Interviewer: The target is a MIP18 family-like domain-containing protein from the Parcubacteria group: MLQLSDLLSRFKGISNTEKIKKEVAGQEITTIIGVPVTYQQIAISKNTLILKVQPIIKSEVMLKKEELLQKIKNIPGLEHITSIQ

The starting design is a 93-residue minibinder: HRPTAEEIREHIERIRREGDEWERNKKDEDRRLLELALEVLERRPASEEEKREKRREYEAQYRDAIKQVEEQRRVIDEYIARLRRELEELERQ

Here is the predicted structure of the unmutated complex.
């Protein structure tokens, strides 16, 4: 007999809200870092938010990592994010 | 081991209960995401025209997300209906 997770598995990876989550995350990062970060520059892999930004911007992100993680965890659907790369 | 009628009956109730909870939680998450996205949007240094267009985009994506939840609910309901037909067949024997 199938479990609920088995029934929903064919929808895994399909997300109508993924772009919204990334846009909100990008705006929160932009506010804290002071430079624009777009949703195309953000990827999510398991518990990690991956930023596709220039090295000087990534250095600033890492300095403010804990502040950023607090904001990201407040985004519905991203509560599981524990790391930024 | 083939499932008994009682095992099928219990599984129907478990899937129904879990499906209801999942649907409620998913719709609530999507709603909270829209609300936050709109809050963040209003704080952006952007023109009113840009904000209006983005607001419409977010609301359209929210409606699509709800339609997806409802489609996934139909998959759950179809499985429950299949289990009920299996139960009826078993109880006729």
């Amino acid at each position: 007999m199938l479990q609920l997770s088995d029934l929903l598995s064919r929808f895994k990876g399909i997300s109508n809200t993924e772009k919204i989550k990334k846009e909100v995350a990008g705006q929160e990062i932009t506010t804290i870092i002071g430079v624009p970060v777009t949703y195309q520059q953000i990827a999510i892999s398991k518990n990690t938010l991956i930023l596709k930004v220039q090295p000087i911007i990534k250095s600033e992100v890492m300095l403010k990592k804990e502040e950023l993680l607090q904001k990201i965890k407040n985004i519905p659907g991203l509560e599981h994010i524990t790391s930024i790369q | 081991h083939r499932p008994t009628a009682e095992e099928i009956r219990e599984h129907i109730e478990r899937i129904r209960r879990e499906g209801d909870e999942w649907e409620r939680n998913k719709k609530d998450e999507d709603r909270r995401l829209l609300e936050l996205a709109l809050e963040v949007l209003e704080r952006r240094p952007a023109s009113e025209e840009e904000k209006r267009e983005k607001r419409r985009e977010y609301e359209a994506q929210y409606r699509d997300a709800i339609k997806q939840v409802e489609e996934q609910r139909r998959v759950i309901d179809e499985y429950i209906a299949r289990l009920r037909r299996e139960l009826e067949e078993l109880e006729r024997q």

Where do they meet?

Designer: Two binder helices cover the target's hydrophobic L4, L7, L8 and F11, and a patch around I20, V24 and P76 with charged edges. The structures are modeled, so every binding effect drawn from them is a prediction, not a measurement.

Interviewer: Binder Y58 contacts target I20 and E23, while D64 and Q68 lie by target N16. Do Y to I at position 58, D to Y at 64 and Q to N at 68 improve or spoil binding?

Designer: Neither, in the prediction, so the start remains the current lead. Y64 and N68 engage target N16, perhaps offsetting the lost hydrogen bond to E23.

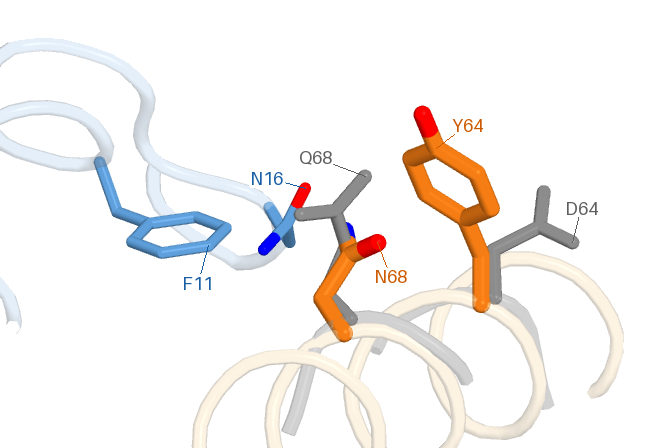
Q to N at 68 and D to Y at 64 (old gray, new orange), near target F11 and N16 (blue). In every panel, a dashed line is a polar contact in that particular model; a bond that most other predictions lack is treated as absent in the text.

Interviewer: Take W to H at position 22, L to Y at 36 and Q to I at 68. W22 contacts target L4 and L8, L36 meets target V24 and I75, and Q68 grazes target F11 and N16. What happens to binding?

Designer: Predicted binding increases, making this the current lead. Y36 adds target N74, P76 and a hydrogen bond to E28; I68 reaches target I14; H22 keeps target L8. Broader hydrophobic coverage may help, but no mutation is isolated.

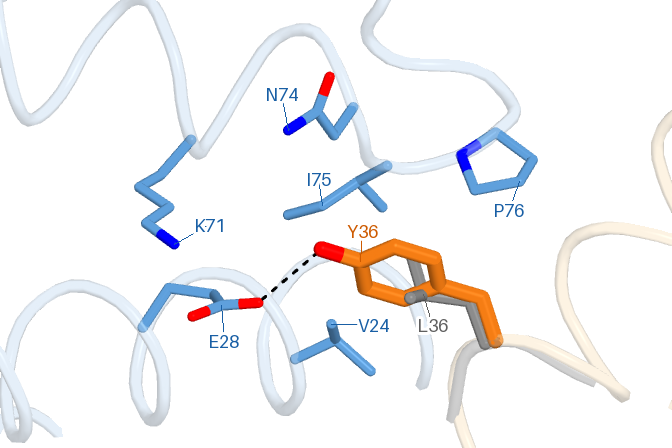
L to Y at 36, near target V24, E28 and P76.

Interviewer: Binder Y58 contacts target I20 and E23, E71 pairs with target R10, and Q72 meets target L8 and F11. Weaker or stronger: Y to W at position 58, E to A at 71 and Q to E at 72?

Designer: Neither, as modeled, so the lead stands. W58 adds target V24 while A71 loses the salt bridge, possibly canceling out.

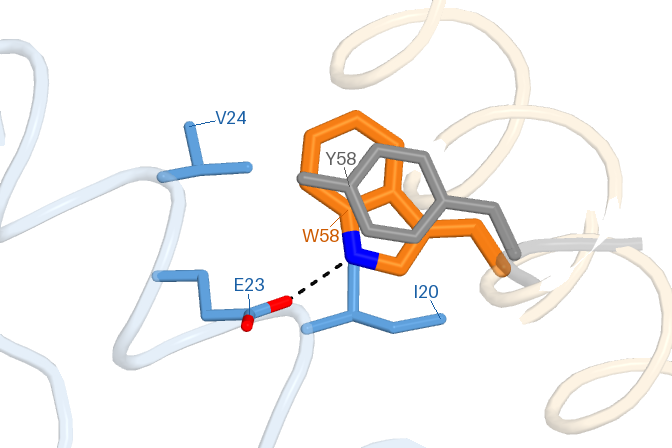
Y to W at 58, near target I20, E23 and V24.

Interviewer: Binder D30 grazes target T17, L33 sits against target T17, I20, K21 and P76, and I68 meets target I14. Would D to S at position 30, L to T at 33 and I to V at 68 be preferred?

Designer: No, the current lead is predicted to bind better. T33 hydrogen-bonds to the target's P76 backbone but loses K21. A small polar residue may fill this spot poorly.

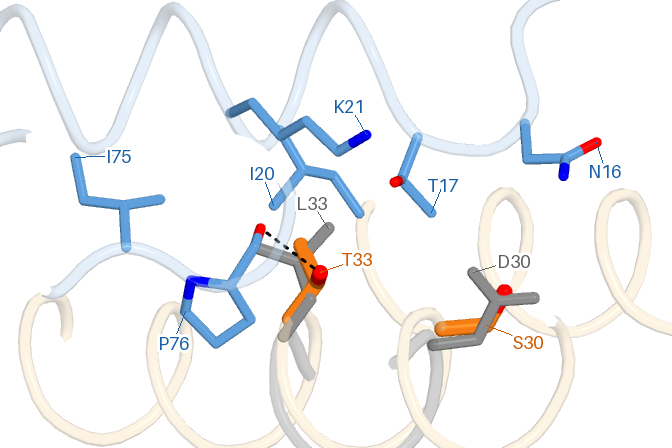
L to T at 33 and D to S at 30, near target T17, I20 and P76.

Interviewer: How do R to N at position 14, E to Q at 18 and L to M at 33 change affinity? Besides that leucine, they replace residues skimming target Q3 and L4.

Designer: They lower predicted affinity. M33 trades target T17 for V24 and I75, and binder N14 has no stable contact. Leucine's shape may matter beyond its hydrophobicity.

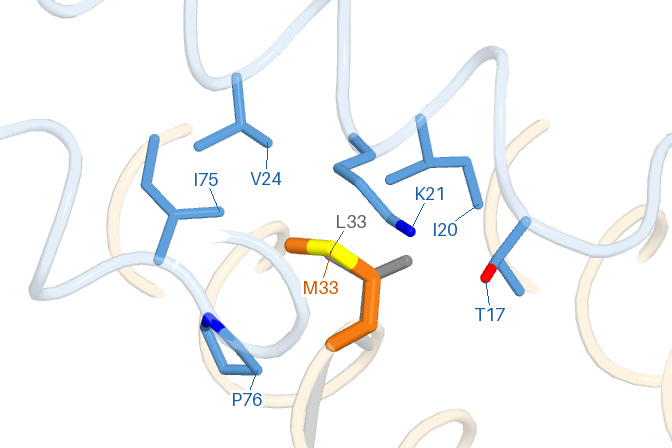
L to M at 33, near target T17, I20 and V24.

Interviewer: Binder D30 is near target T17, Y36 spans target V24 and the P76 loop, and E57 pairs with target K19. Gain or loss: D to N at position 30, Y to A at 36 and E to H at 57?

Designer: A predicted loss. A36 retains only target P76, and H57 exchanges its salt bridge for a hydrogen bond to target E23. Alanine probably leaves hydrophobic surface uncovered.

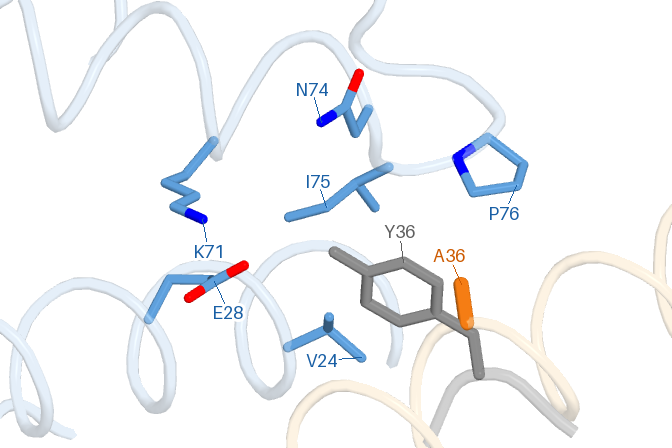
Y to A at 36, near target V24, I75 and P76.

Interviewer: Do H to L at position 22, K to M at 54 and I to Q at 68 improve or spoil binding? The old residues contact target L8, E23 and I14, respectively.

Designer: They are predicted to spoil it badly. L22 adds target F11 and K12, but M54 loses a salt bridge, Q68 leaves target I14 for N16, and H11 loses its hydrogen bond to target L2. Those losses may compound.

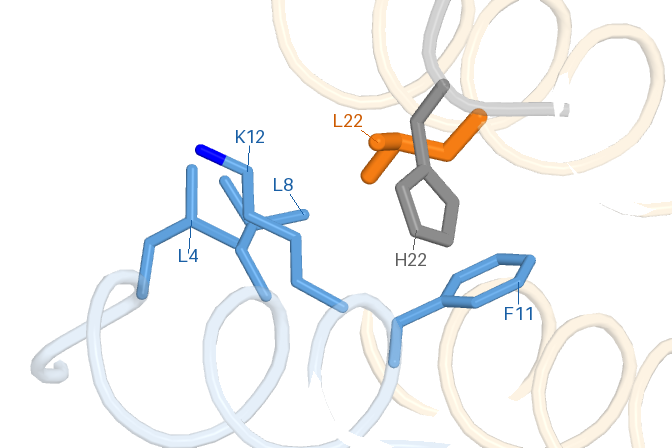
H to L at 22, near target L8, F11 and K12.

Interviewer: Binder I15 rests on target Q3 and L4, A37 grazes target I20 and V24, and Q72 meets target L8 and F11. What happens with I to E at position 15, A to K at 37 and Q to D at 72?

Designer: Computed binding drops sharply, and the binder shifts position. E15 and D72 hydrogen-bond to target backbone, and K37 meets target V24. Burying new charges may be costly.

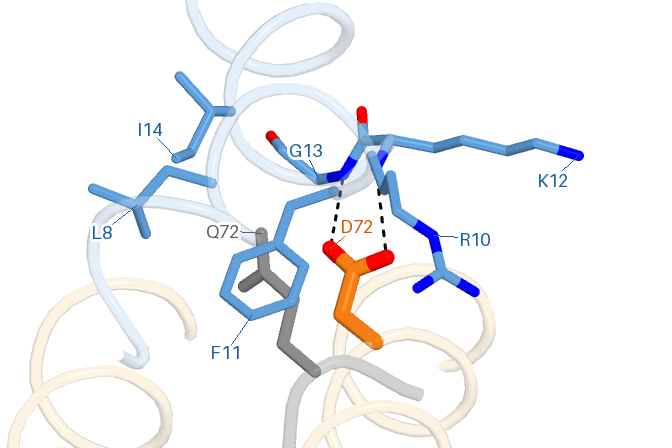
Q to D at 72, near target F11, K12 and G13.

Interviewer: Binder Y58 and Q61 share target I20, and Q72 still meets target L8 and F11. Weaker or stronger: Y to W at position 58, Q to I at 61 and Q to E at 72?

Designer: Stronger, as predicted, and this becomes the current lead. I61 covers target N16, T17 and I20, while W58 and E72 keep their partners. Those two appear in an earlier tie, suggesting isoleucine's hydrophobic packing helps, though that variant also changes position 71.

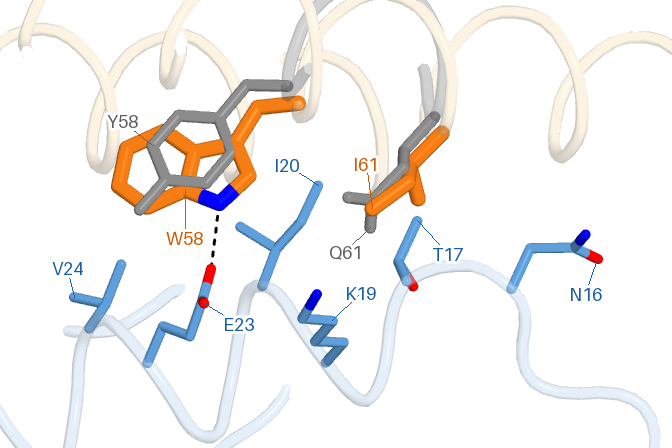
Q to I at 61 and Y to W at 58, near target T17, I20 and E23.

Interviewer: Would D to R at position 30, L to V at 33 and E to I at 71 be preferred? D30 grazes target T17, L33 contacts target T17, I20 and K21, and E71 meets target F11.

Designer: No, the lead has better predicted binding. V33 trades target T17 for P76, R30 takes up T17, and I71 keeps target F11. Again, leucine's shape may fit better.

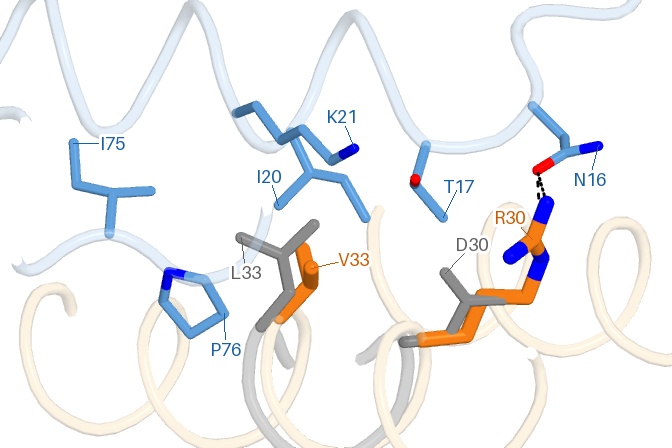
L to V at 33 and D to R at 30, near target T17, I20 and K21.

Interviewer: Binder H11 contacts target M1 and L2, D64 skims target N16, and E72 meets target L8 and F11. How do H to N at position 11, D to G at 64 and E to K at 72 change affinity?

Designer: Expected affinity is about unchanged, so the lead stays. N11 preserves the hydrogen bond to the target's L2 backbone. K72 keeps its partners, suggesting length matters more than charge there.

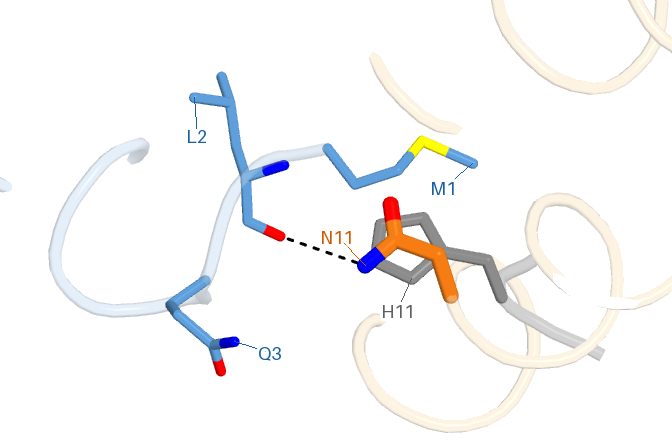
H to N at 11, near target M1, L2 and Q3.

Interviewer: Gain or loss: Y to L at position 36, E to P at 48 and E to Q at 72? Y36 spans target V24, E28 and the P76 loop, E48 has no stable contact, and E72 meets target L8 and F11.

Designer: A predicted wash. L36 keeps target V24 and I75, and Q72 keeps its partners. Tyrosine's extra hydrogen bond therefore looks dispensable.

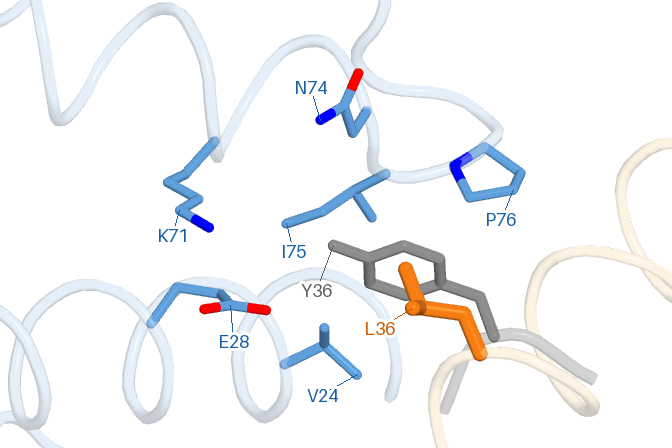
Y to L at 36, near target V24, E28 and I75.

Interviewer: Do R to K at position 14, E to N at 29 and D to T at 30 improve or spoil binding? Respectively, the old residues hydrogen-bond to target Q3, pair with target K21 and graze target T17.

Designer: Neither, as computed. K14 keeps its hydrogen bond, while N29 loses contact. Losing repulsion from target E79 may offset the missing salt bridge.

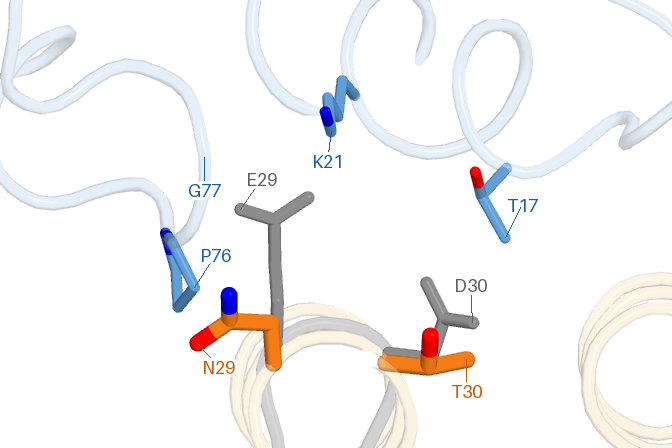
E to N at 29 and D to T at 30, near target T17, K21 and G77.

Interviewer: Binder H11 hydrogen-bonds to target L2, while W58 and I61 share target I20. What happens with H to Q at position 11, W to Y at 58 and I to W at 61?

Designer: Predicted binding stays put. All three keep their partners, and W61 adds a hydrogen bond to target T17. Similar chemistry seems to suffice.

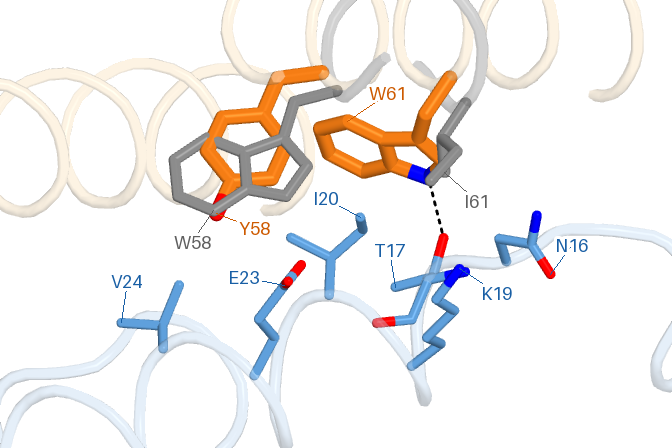
I to W at 61 and W to Y at 58, near target T17, I20 and E23.

Interviewer: Binder E7 and E18 skim target M1 and L4, and K54 pairs with target E23. Weaker or stronger: E to Q at position 7, E to L at 18 and K to Q at 54?

Designer: Neither, as modeled. All three new residues make only glancing contact, so that salt bridge seems unnecessary here.

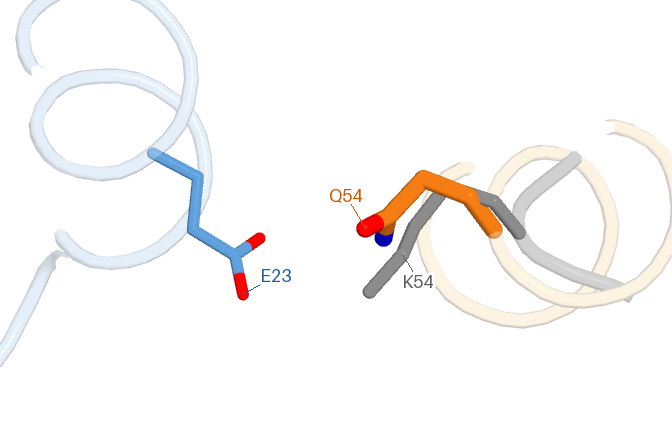
K to Q at 54, near target E23.

Interviewer: Binder E18 skims target L4, V40 meets target Q27, and I61 covers target N16, T17 and I20. Would the variant with E to P at position 18, V to W at 40 and I to V at 61 be preferred?

Designer: No, the current lead is predicted to bind better. W40 and V61 keep their partners, but P18 loses contact and H11 releases target M1 and L2. Proline may distort the first helix.

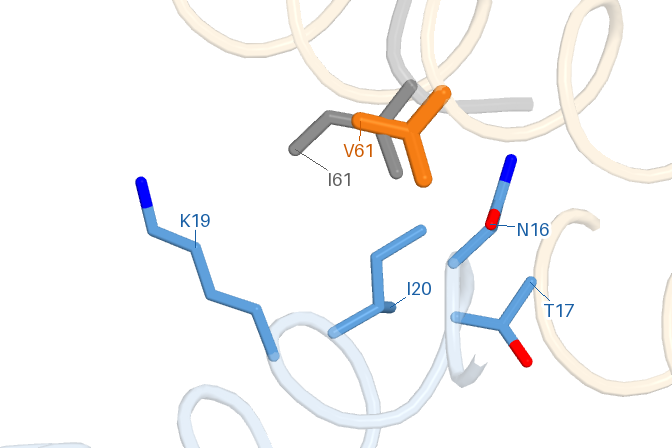
I to V at 61, near target N16, T17 and I20.

Interviewer: Which design comes out best?

Designer: The predicted best carries H22, Y36, W58, I61, I68 and E72: HRPTAEEIREHIERIRREGDEHERNKKDEDRRLLEYALEVLERRPASEEEKREKRREWEAIYRDAIKIVEEERRVIDEYIARLRRELEELERQ

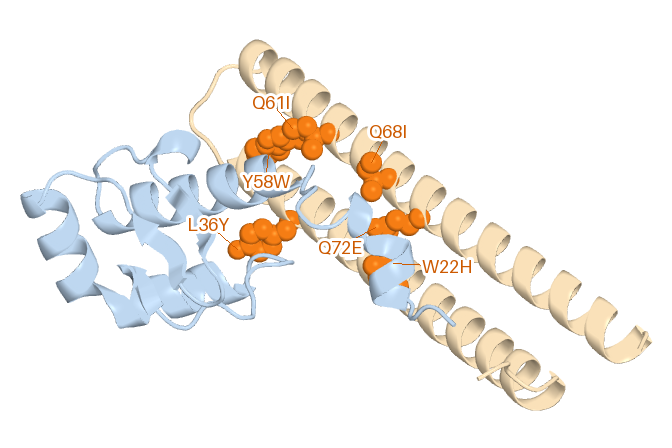
The final complex, target pale blue and binder pale orange, with mutated side chains as orange spheres.

Interviewer: What does this target want from a binder?

Designer: The mutations come in groups, so each preference is an inference. The predictions favor hydrophobic coverage: isoleucine at binder positions 15 and 68, leucine at 33, tyrosine or leucine at 36, and isoleucine or tryptophan at 61. They also favor an aromatic at 58 that hydrogen-bonds to target E23, a polar residue at 11 reaching the target's L2 backbone, and a long side chain at 72. Individual edge salt bridges seem optional. They disfavor shrinking 33, alanine at 36, proline within the first helix, and new charges at 15 and 37, which face hydrophobic target surface.